# Reshaping a minibinder against an MmcQ/YjbR family protein

The binder covers a patch of strands and flanking loops on an MmcQ/YjbR family DNA-binding protein from Leuconostoc pseudomesenteroides. This surface mixes aliphatic and aromatic side chains with polar and charged ones.

Target sequence: MTNNRHRDRIKHFTAFGQNLPHAKVYYREDWQIIYFELAGKMFGLMSPTLSDTAIITLKGNPDSNEELRDLYADISAGYHVNKRHWISVKLNTEELSDQEIDAMIKQSYLLVVNNLPVNIRQRITENNL

Starting binder, a helical design of 74 residues: RRHRRSRAFRRFVRRFLRNVDRELRRNGPSGDSDKYAPALVIFRLALADRGLTVDDLEDEDRRLFRRLEREIAQ

The binder's first helix lies beside target Asp30, Trp31 and Gln32, while its second crosses the strands. All structures and binding changes here are computed predictions, not laboratory measurements. Each step mutates the best design so far, and only improvements carry forward.

## 1. D32E+L45V

Binder Asp32, in a loop, grazes target Lys41 and Met42, while binder Leu45, in the second helix, rests on target Thr53 and Ile55. In the model, does D32E+L45V tighten or loosen the complex?

Neither; the modelled complex is about as tight. Glu32 forms a salt bridge with target Lys41, to no evident net benefit, and Val45 keeps leucine's partners.

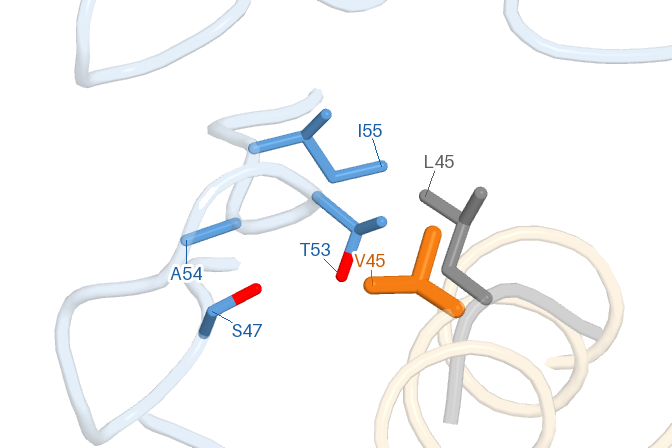
L45V beside target Ser47, Thr53, Ala54 and Ile55, with the old side chain gray, the new one orange and target residues blue. Throughout, dashed lines are the polar contacts of just the one model drawn; the text counts only contacts that most of the models share.

## 2. A37M+L45I

In the second helix, binder Ala37 touches target Tyr79, and binder Leu45 meets target Thr53 and Ile55. Is A37M+L45I likely to reinforce the interaction?

No, it is likely undermined. The binder cannot be placed reliably, so no contacts explain the loss.

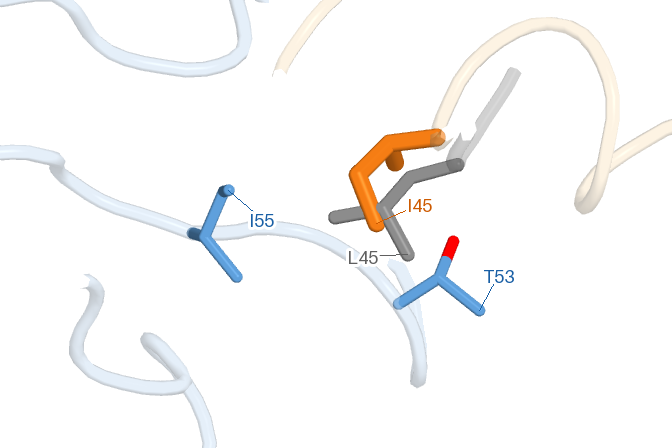
L45I with target Thr53 and Ile55.

## 3. K35Y+P38I

Binder Lys35 lies against target Trp31 and Met42, near the similarly charged Arg28. A helical turn along, binder Pro38 touches target Leu45, Thr57 and Trp86. What happens to binding with K35Y+P38I?

It is predicted to stay put. Tyr35 adds target Leu45 to its partners and Ile38 adds target Tyr79, so extra contact apparently need not mean extra affinity.

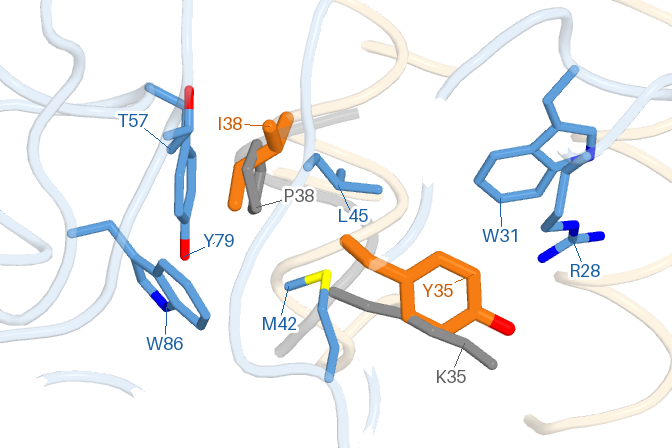
K35Y+P38I among target Arg28, Trp31, Met42, Leu45, Thr57, Tyr79 and Trp86.

## 4. I72V

Binder Ile72, in the third helix, only brushes target Tyr79 and Lys83. Would you say the binder attaches better after I72V?

No, it is expected to attach about as before. Val72 settles against target Tyr79; a methyl group probably matters little at this peripheral spot.

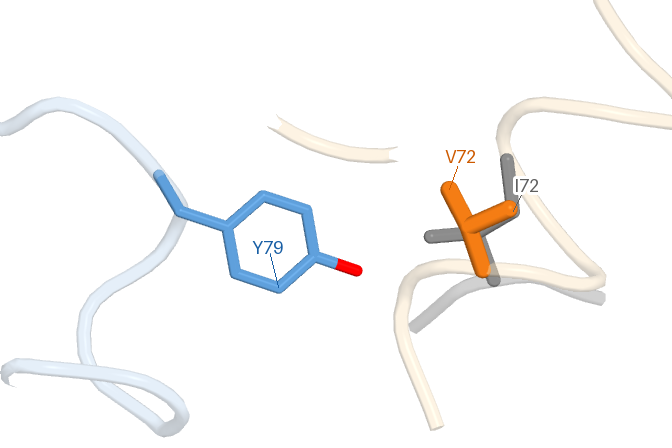
I72V next to target Tyr79.

## 5. Y36L+L45I

Binder Tyr36, in the second helix, leans on target Trp31, and binder Leu45 on target Thr53 and Ile55. What does Y36L+L45I do to the strength of the complex?

It greatly weakens the predicted complex, leaving no dependable binding arrangement. Losing an aromatic partner for target Trp31 may hurt, as may placing a beta-branched isoleucine in a helix, although the similarly branched valine is tolerated in step 1.

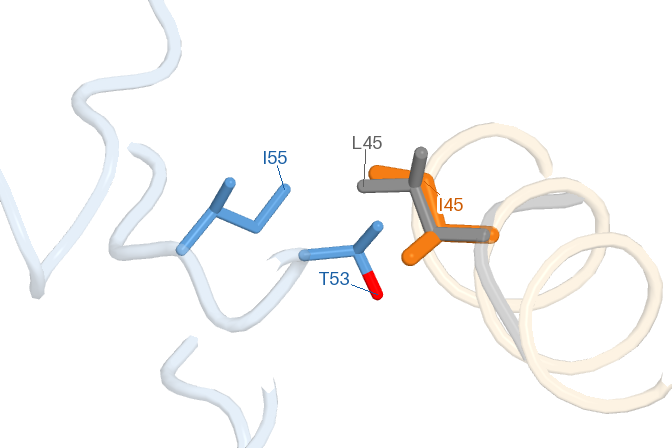
L45I facing target Thr53 and Ile55.

## 6. N19A

Binder Asn19, in the first helix, sits against target Asp30. Is the N19A variant predicted to be the better binder?

Yes, it is predicted better and becomes the best design so far. Ala19 still touches target Asp30, and no contact is gained to explain the result. Alanine favors helices more than asparagine does, so it may steady this one.

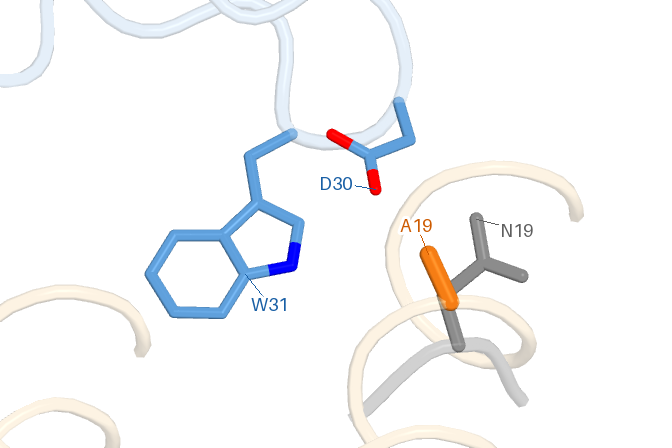
N19A beside target Asp30 and Trp31.

## 7. D32E+D49F

Binder Asp32 skims target Lys41, while binder Asp49, late in the second helix, hydrogen-bonds to target Ser51 and Thr53. Does D32E+D49F tighten or loosen the modelled complex?

It loosens it sharply, and the model finds no convincing placement. Since D32E is tolerated in step 1, suspicion falls on the phenylalanine.

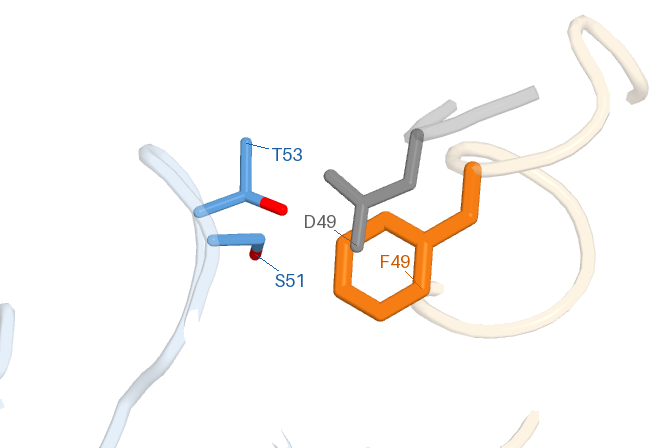
D49F with target Ser51 and Thr53.

## 8. D49F

Now binder Asp49, with its hydrogen bonds to target Ser51 and Thr53, changes alone. Is D49F likely to reinforce the interaction?

No, it is predicted to be badly undermined, again without a reliable placement. This mutation suffices for the damage, perhaps because a rigid ring sacrifices the hydrogen bonds without fitting against the target's loop.

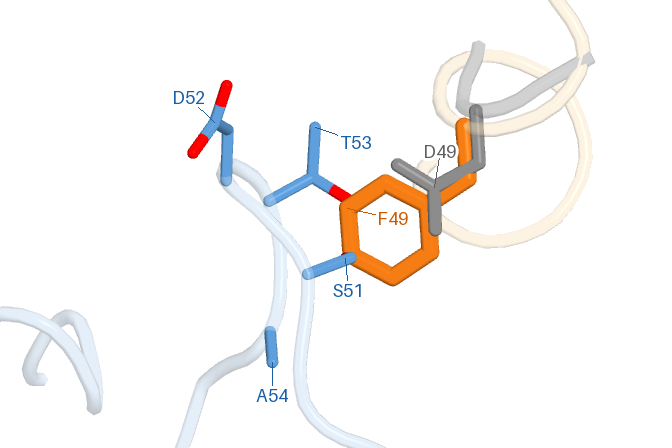
D49F, overlaid on the earlier design's pose, near target Ser51, Asp52, Thr53 and Ala54.

## 9. V41H+I42Y

Midway along the second helix, binder Val41 lightly touches target Ile55, Gly78 and Tyr79, and binder Ile42 nestles against target Ile33, Leu45 and Ile55. What happens to binding with V41H+I42Y?

Predicted binding goes up, and both mutations are kept. Tyr42 retains isoleucine's partners, reaches target Met46 and Thr57, and hydrogen-bonds to the Thr57 side chain and nearby backbone. His41 makes little contact, so the tyrosine's fuller coverage of the strands is the likelier cause, though it is not tested alone.

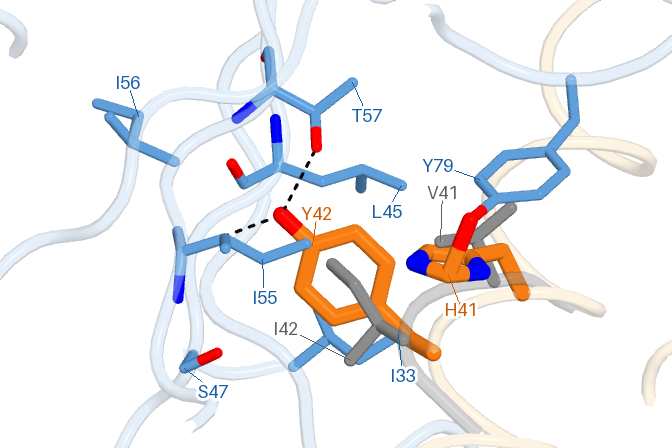
V41H+I42Y among target Ile33, Leu45, Ser47, Ile55, Ile56, Thr57 and Tyr79.

## 10. A39S

Binder Ala39, in the second helix, presses on target Trp31. Does the binder attach better after A39S?

No, it is expected to attach less well. Ser39 keeps that contact, but its hydroxyl probably suits the largely nonpolar ring poorly, and serine is less favorable in a helix.

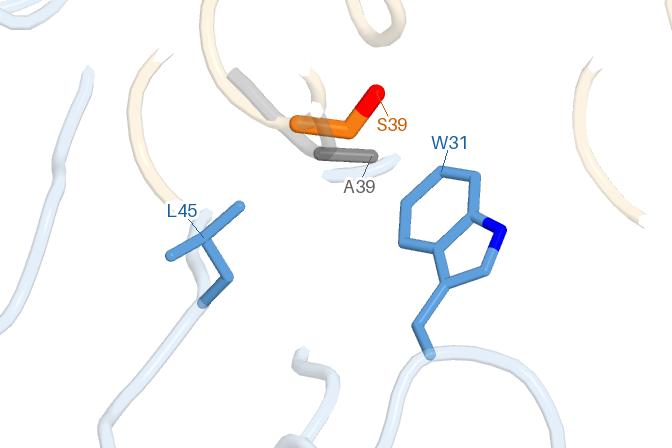
A39S beside target Trp31 and Leu45.

## 11. F16I+V20M

Binder Phe16 and Val20 both meet target Trp31 from the first helix. What does F16I+V20M do to the strength of the complex?

It weakens the computed complex. Met20 stays on target Trp31, but Ile16 touches target Gln32 instead. The lost contact between aromatic rings is a plausible cause, though methionine may contribute.

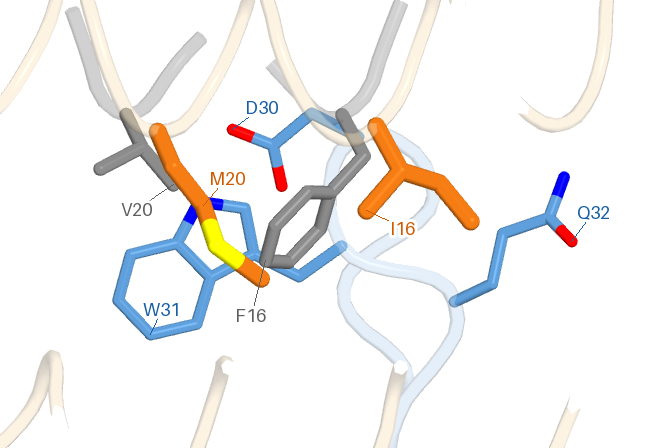
F16I+V20M with target Asp30, Trp31 and Gln32.

## 12. K35A+Y42F

Binder Lys35 touches target Trp31 and Met42 and hydrogen-bonds to target Tyr35. Binder Tyr42 lies on the strands, bonding to target Thr57 and nearby backbone. Is K35A+Y42F predicted to give the better binder?

No, it is predicted comparable. Those hydrogen bonds vanish, but Ala35 and Phe42 preserve the packing. This suggests the ring at binder position 42 matters more than its hydroxyl, unless removing lysine's charge offsets a loss.

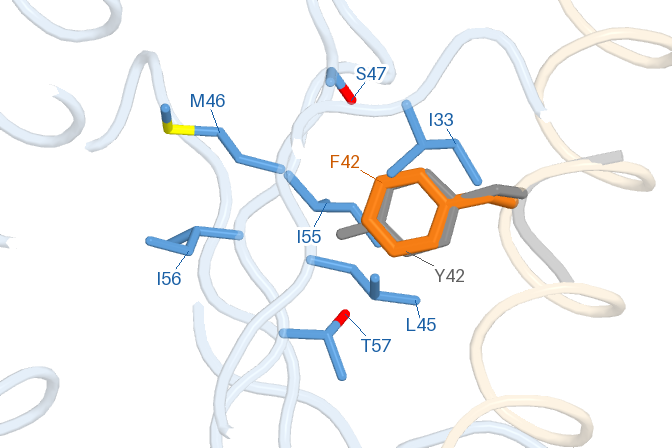
Y42F among target Ile33, Leu45, Met46, Ser47, Ile55, Ile56 and Thr57.

## 13. P38H+L45N

Binder Pro38 now rests on target Trp86, and binder Leu45 on target Ile55. Does P38H+L45N tighten or loosen the modelled complex?

Neither, to any notable degree. His38 touches target Thr57, Tyr79 and Trp86 and hydrogen-bonds to the Tyr79 backbone, while Asn45 meets target Thr53. Binder Asp34 loses a salt bridge to target Lys59, so gains and losses may cancel.

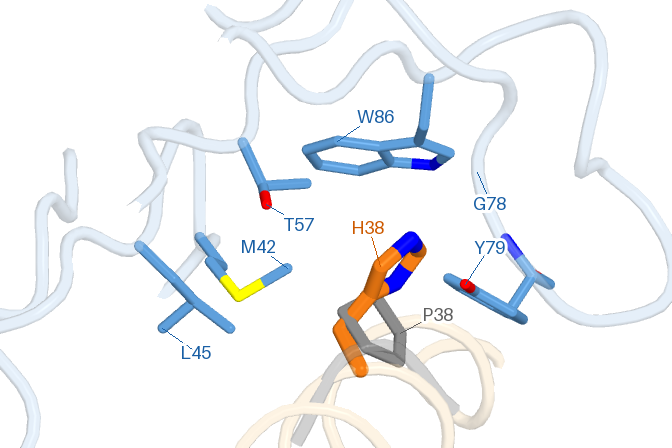
P38H near target Met42, Leu45, Thr57, Gly78, Tyr79 and Trp86.

## 14. K35L+L45E

Binder Lys35 contacts target Trp31, Tyr35 and Met42, while binder Leu45 covers target Ile55. Is K35L+L45E likely to reinforce the interaction?

No, the model has it severely undermined. Leu35 keeps target Trp31 and Met42, but Glu45 leaves target Ile55 and scarcely reaches Thr53. Other replacements for the lysine are tolerated, so a charge beside the hydrophobic patch seems the likelier problem.

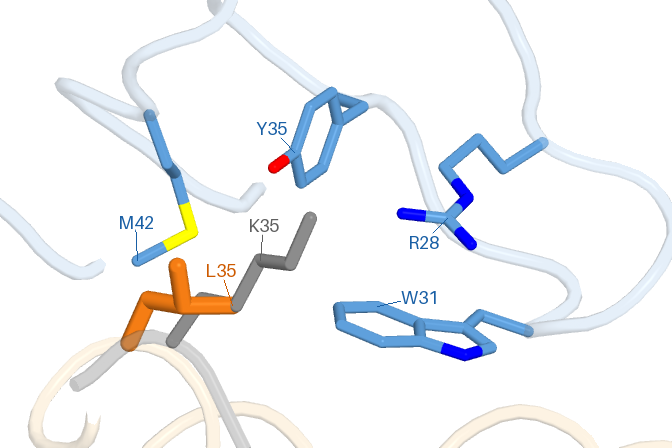
K35L with target Arg28, Trp31, Tyr35 and Met42.

## 15. D32F+A39K

Binder Asp32 touches target Lys41 and hydrogen-bonds to the backbone of target Met42; binder Ala39 abuts target Trp31. What happens to binding with D32F+A39K?

Predicted binding falls steeply, with no trustworthy structure of the complex. Since even serine is unfavorable at binder position 39, a long, charged lysine probably fits poorly, though Phe32 may also hurt.

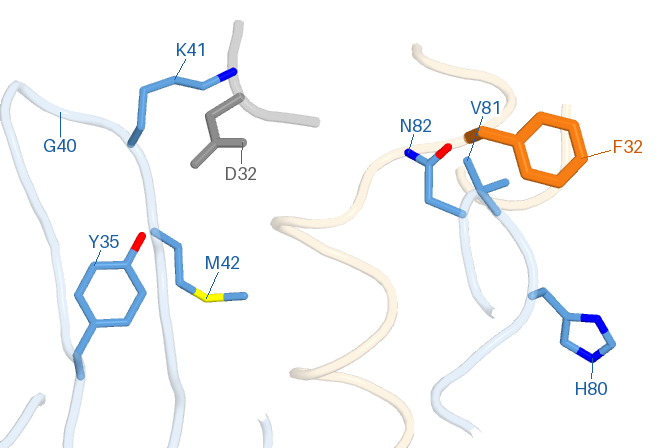
D32F, overlaid on the earlier design's pose, near target Tyr35, Lys41, Met42, His80 and Asn82.

## 16. E23K+D32Q

Binder Glu23, in the first helix, forms a salt bridge with target Arg28 near target Asp30. Binder Asp32 meets target Lys41 and Met42. Would you expect better attachment after E23K+D32Q?

No, the modelled binder attaches far less well. Neither new residue holds a stable contact, and binder Ala19 and Val20 lose target Asp30 and Trp31. Both acids faced basic target residues, so lost charge complementarity is a reasonable explanation.

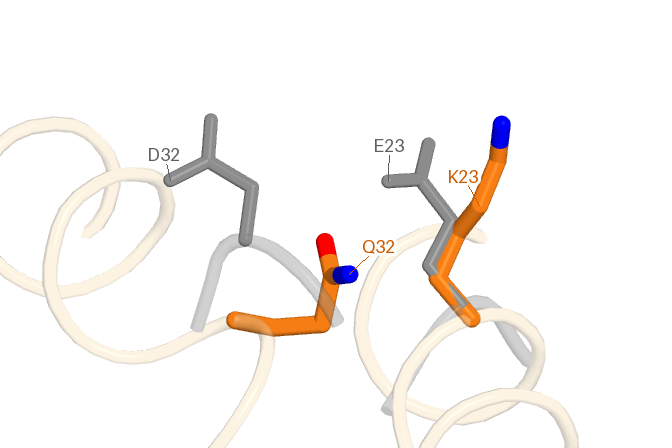
E23K+D32Q, with the old binder overlaid on the new pose and no target residue close enough to draw.

## 17. F16W+A37V

Binder Phe16 lies against target Trp31, and binder Ala37 against target Tyr79. What does F16W+A37V do to the strength of the complex?

It weakens the predicted complex. Trp16 keeps target Trp31 and Val37 adds target His80 and Lys83, so the contacts do not explain the decline. Either position may resist extra bulk.

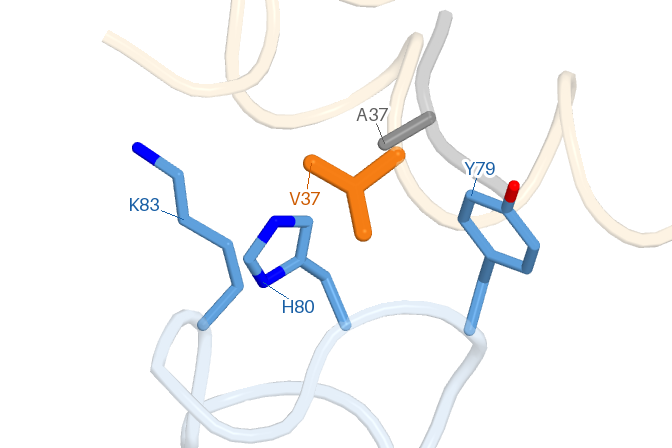
A37V beside target Tyr79, His80 and Lys83.

## 18. F12W+D49L

Binder Phe12, in the first helix, touches target Gln32, and binder Asp49 hydrogen-bonds to target Thr53. Is F12W+D49L predicted to give the better binder?

Yes, it is predicted better, and both mutations are kept. Trp12 adds a hydrogen bond to the backbone of target Trp31, while Leu49 lies against target Thr53 and Lys90. Either could drive the gain. The aspartate appears replaceable, so phenylalanine's trouble there probably reflects size or shape.

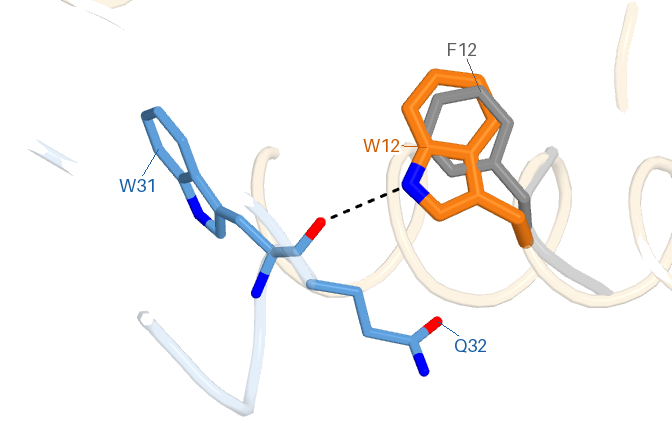
F12W, with the old binder overlaid on the new pose, beside target Trp31 and Gln32.

## What this target wants from a binder

The best design overall carries F12W+N19A+V41H+I42Y+D49L. It has a confidently modelled interface and is predicted to bind far better than the start.

Its sequence: RRHRRSRAFRRWVRRFLRAVDRELRRNGPSGDSDKYAPALHYFRLALALRGLTVDDLEDEDRRLFRRLEREIAQ

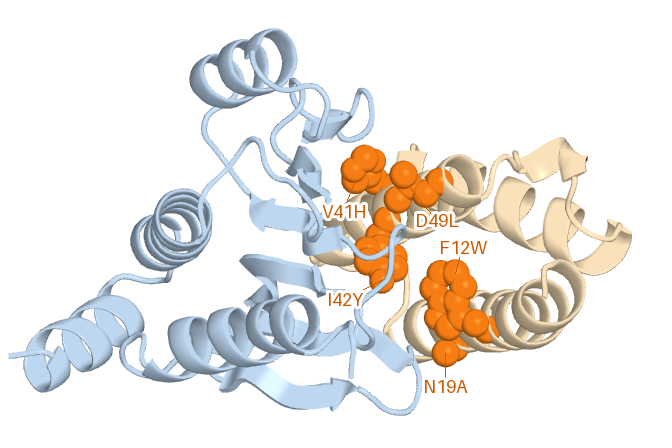
The whole final complex, with the target pale blue, the binder pale orange and side chains that differ from the start as orange spheres.

The predictions favor a snug, largely nonpolar enclosure for target Trp31, built from binder Phe16, Val20, Tyr36 and a small Ala39. They also favor an aromatic ring at binder position 42, over target Ile33, Leu45 and Ile55. Around this core, they prefer alanine at binder position 19, acids at 23 and 32 facing target Arg28 and Lys41, and binder Trp12 together with Leu49.

Binder positions 35, 38, 45 and 72 accept some substitutions without predicted gain. The clearest things to avoid are serine at 39 and phenylalanine at 49, each unfavorable alone. Paired mutations also caution, less directly, against lysine at 23 or 39, glutamate or isoleucine at 45, larger residues at 37, and removing the rings at 16 and 36.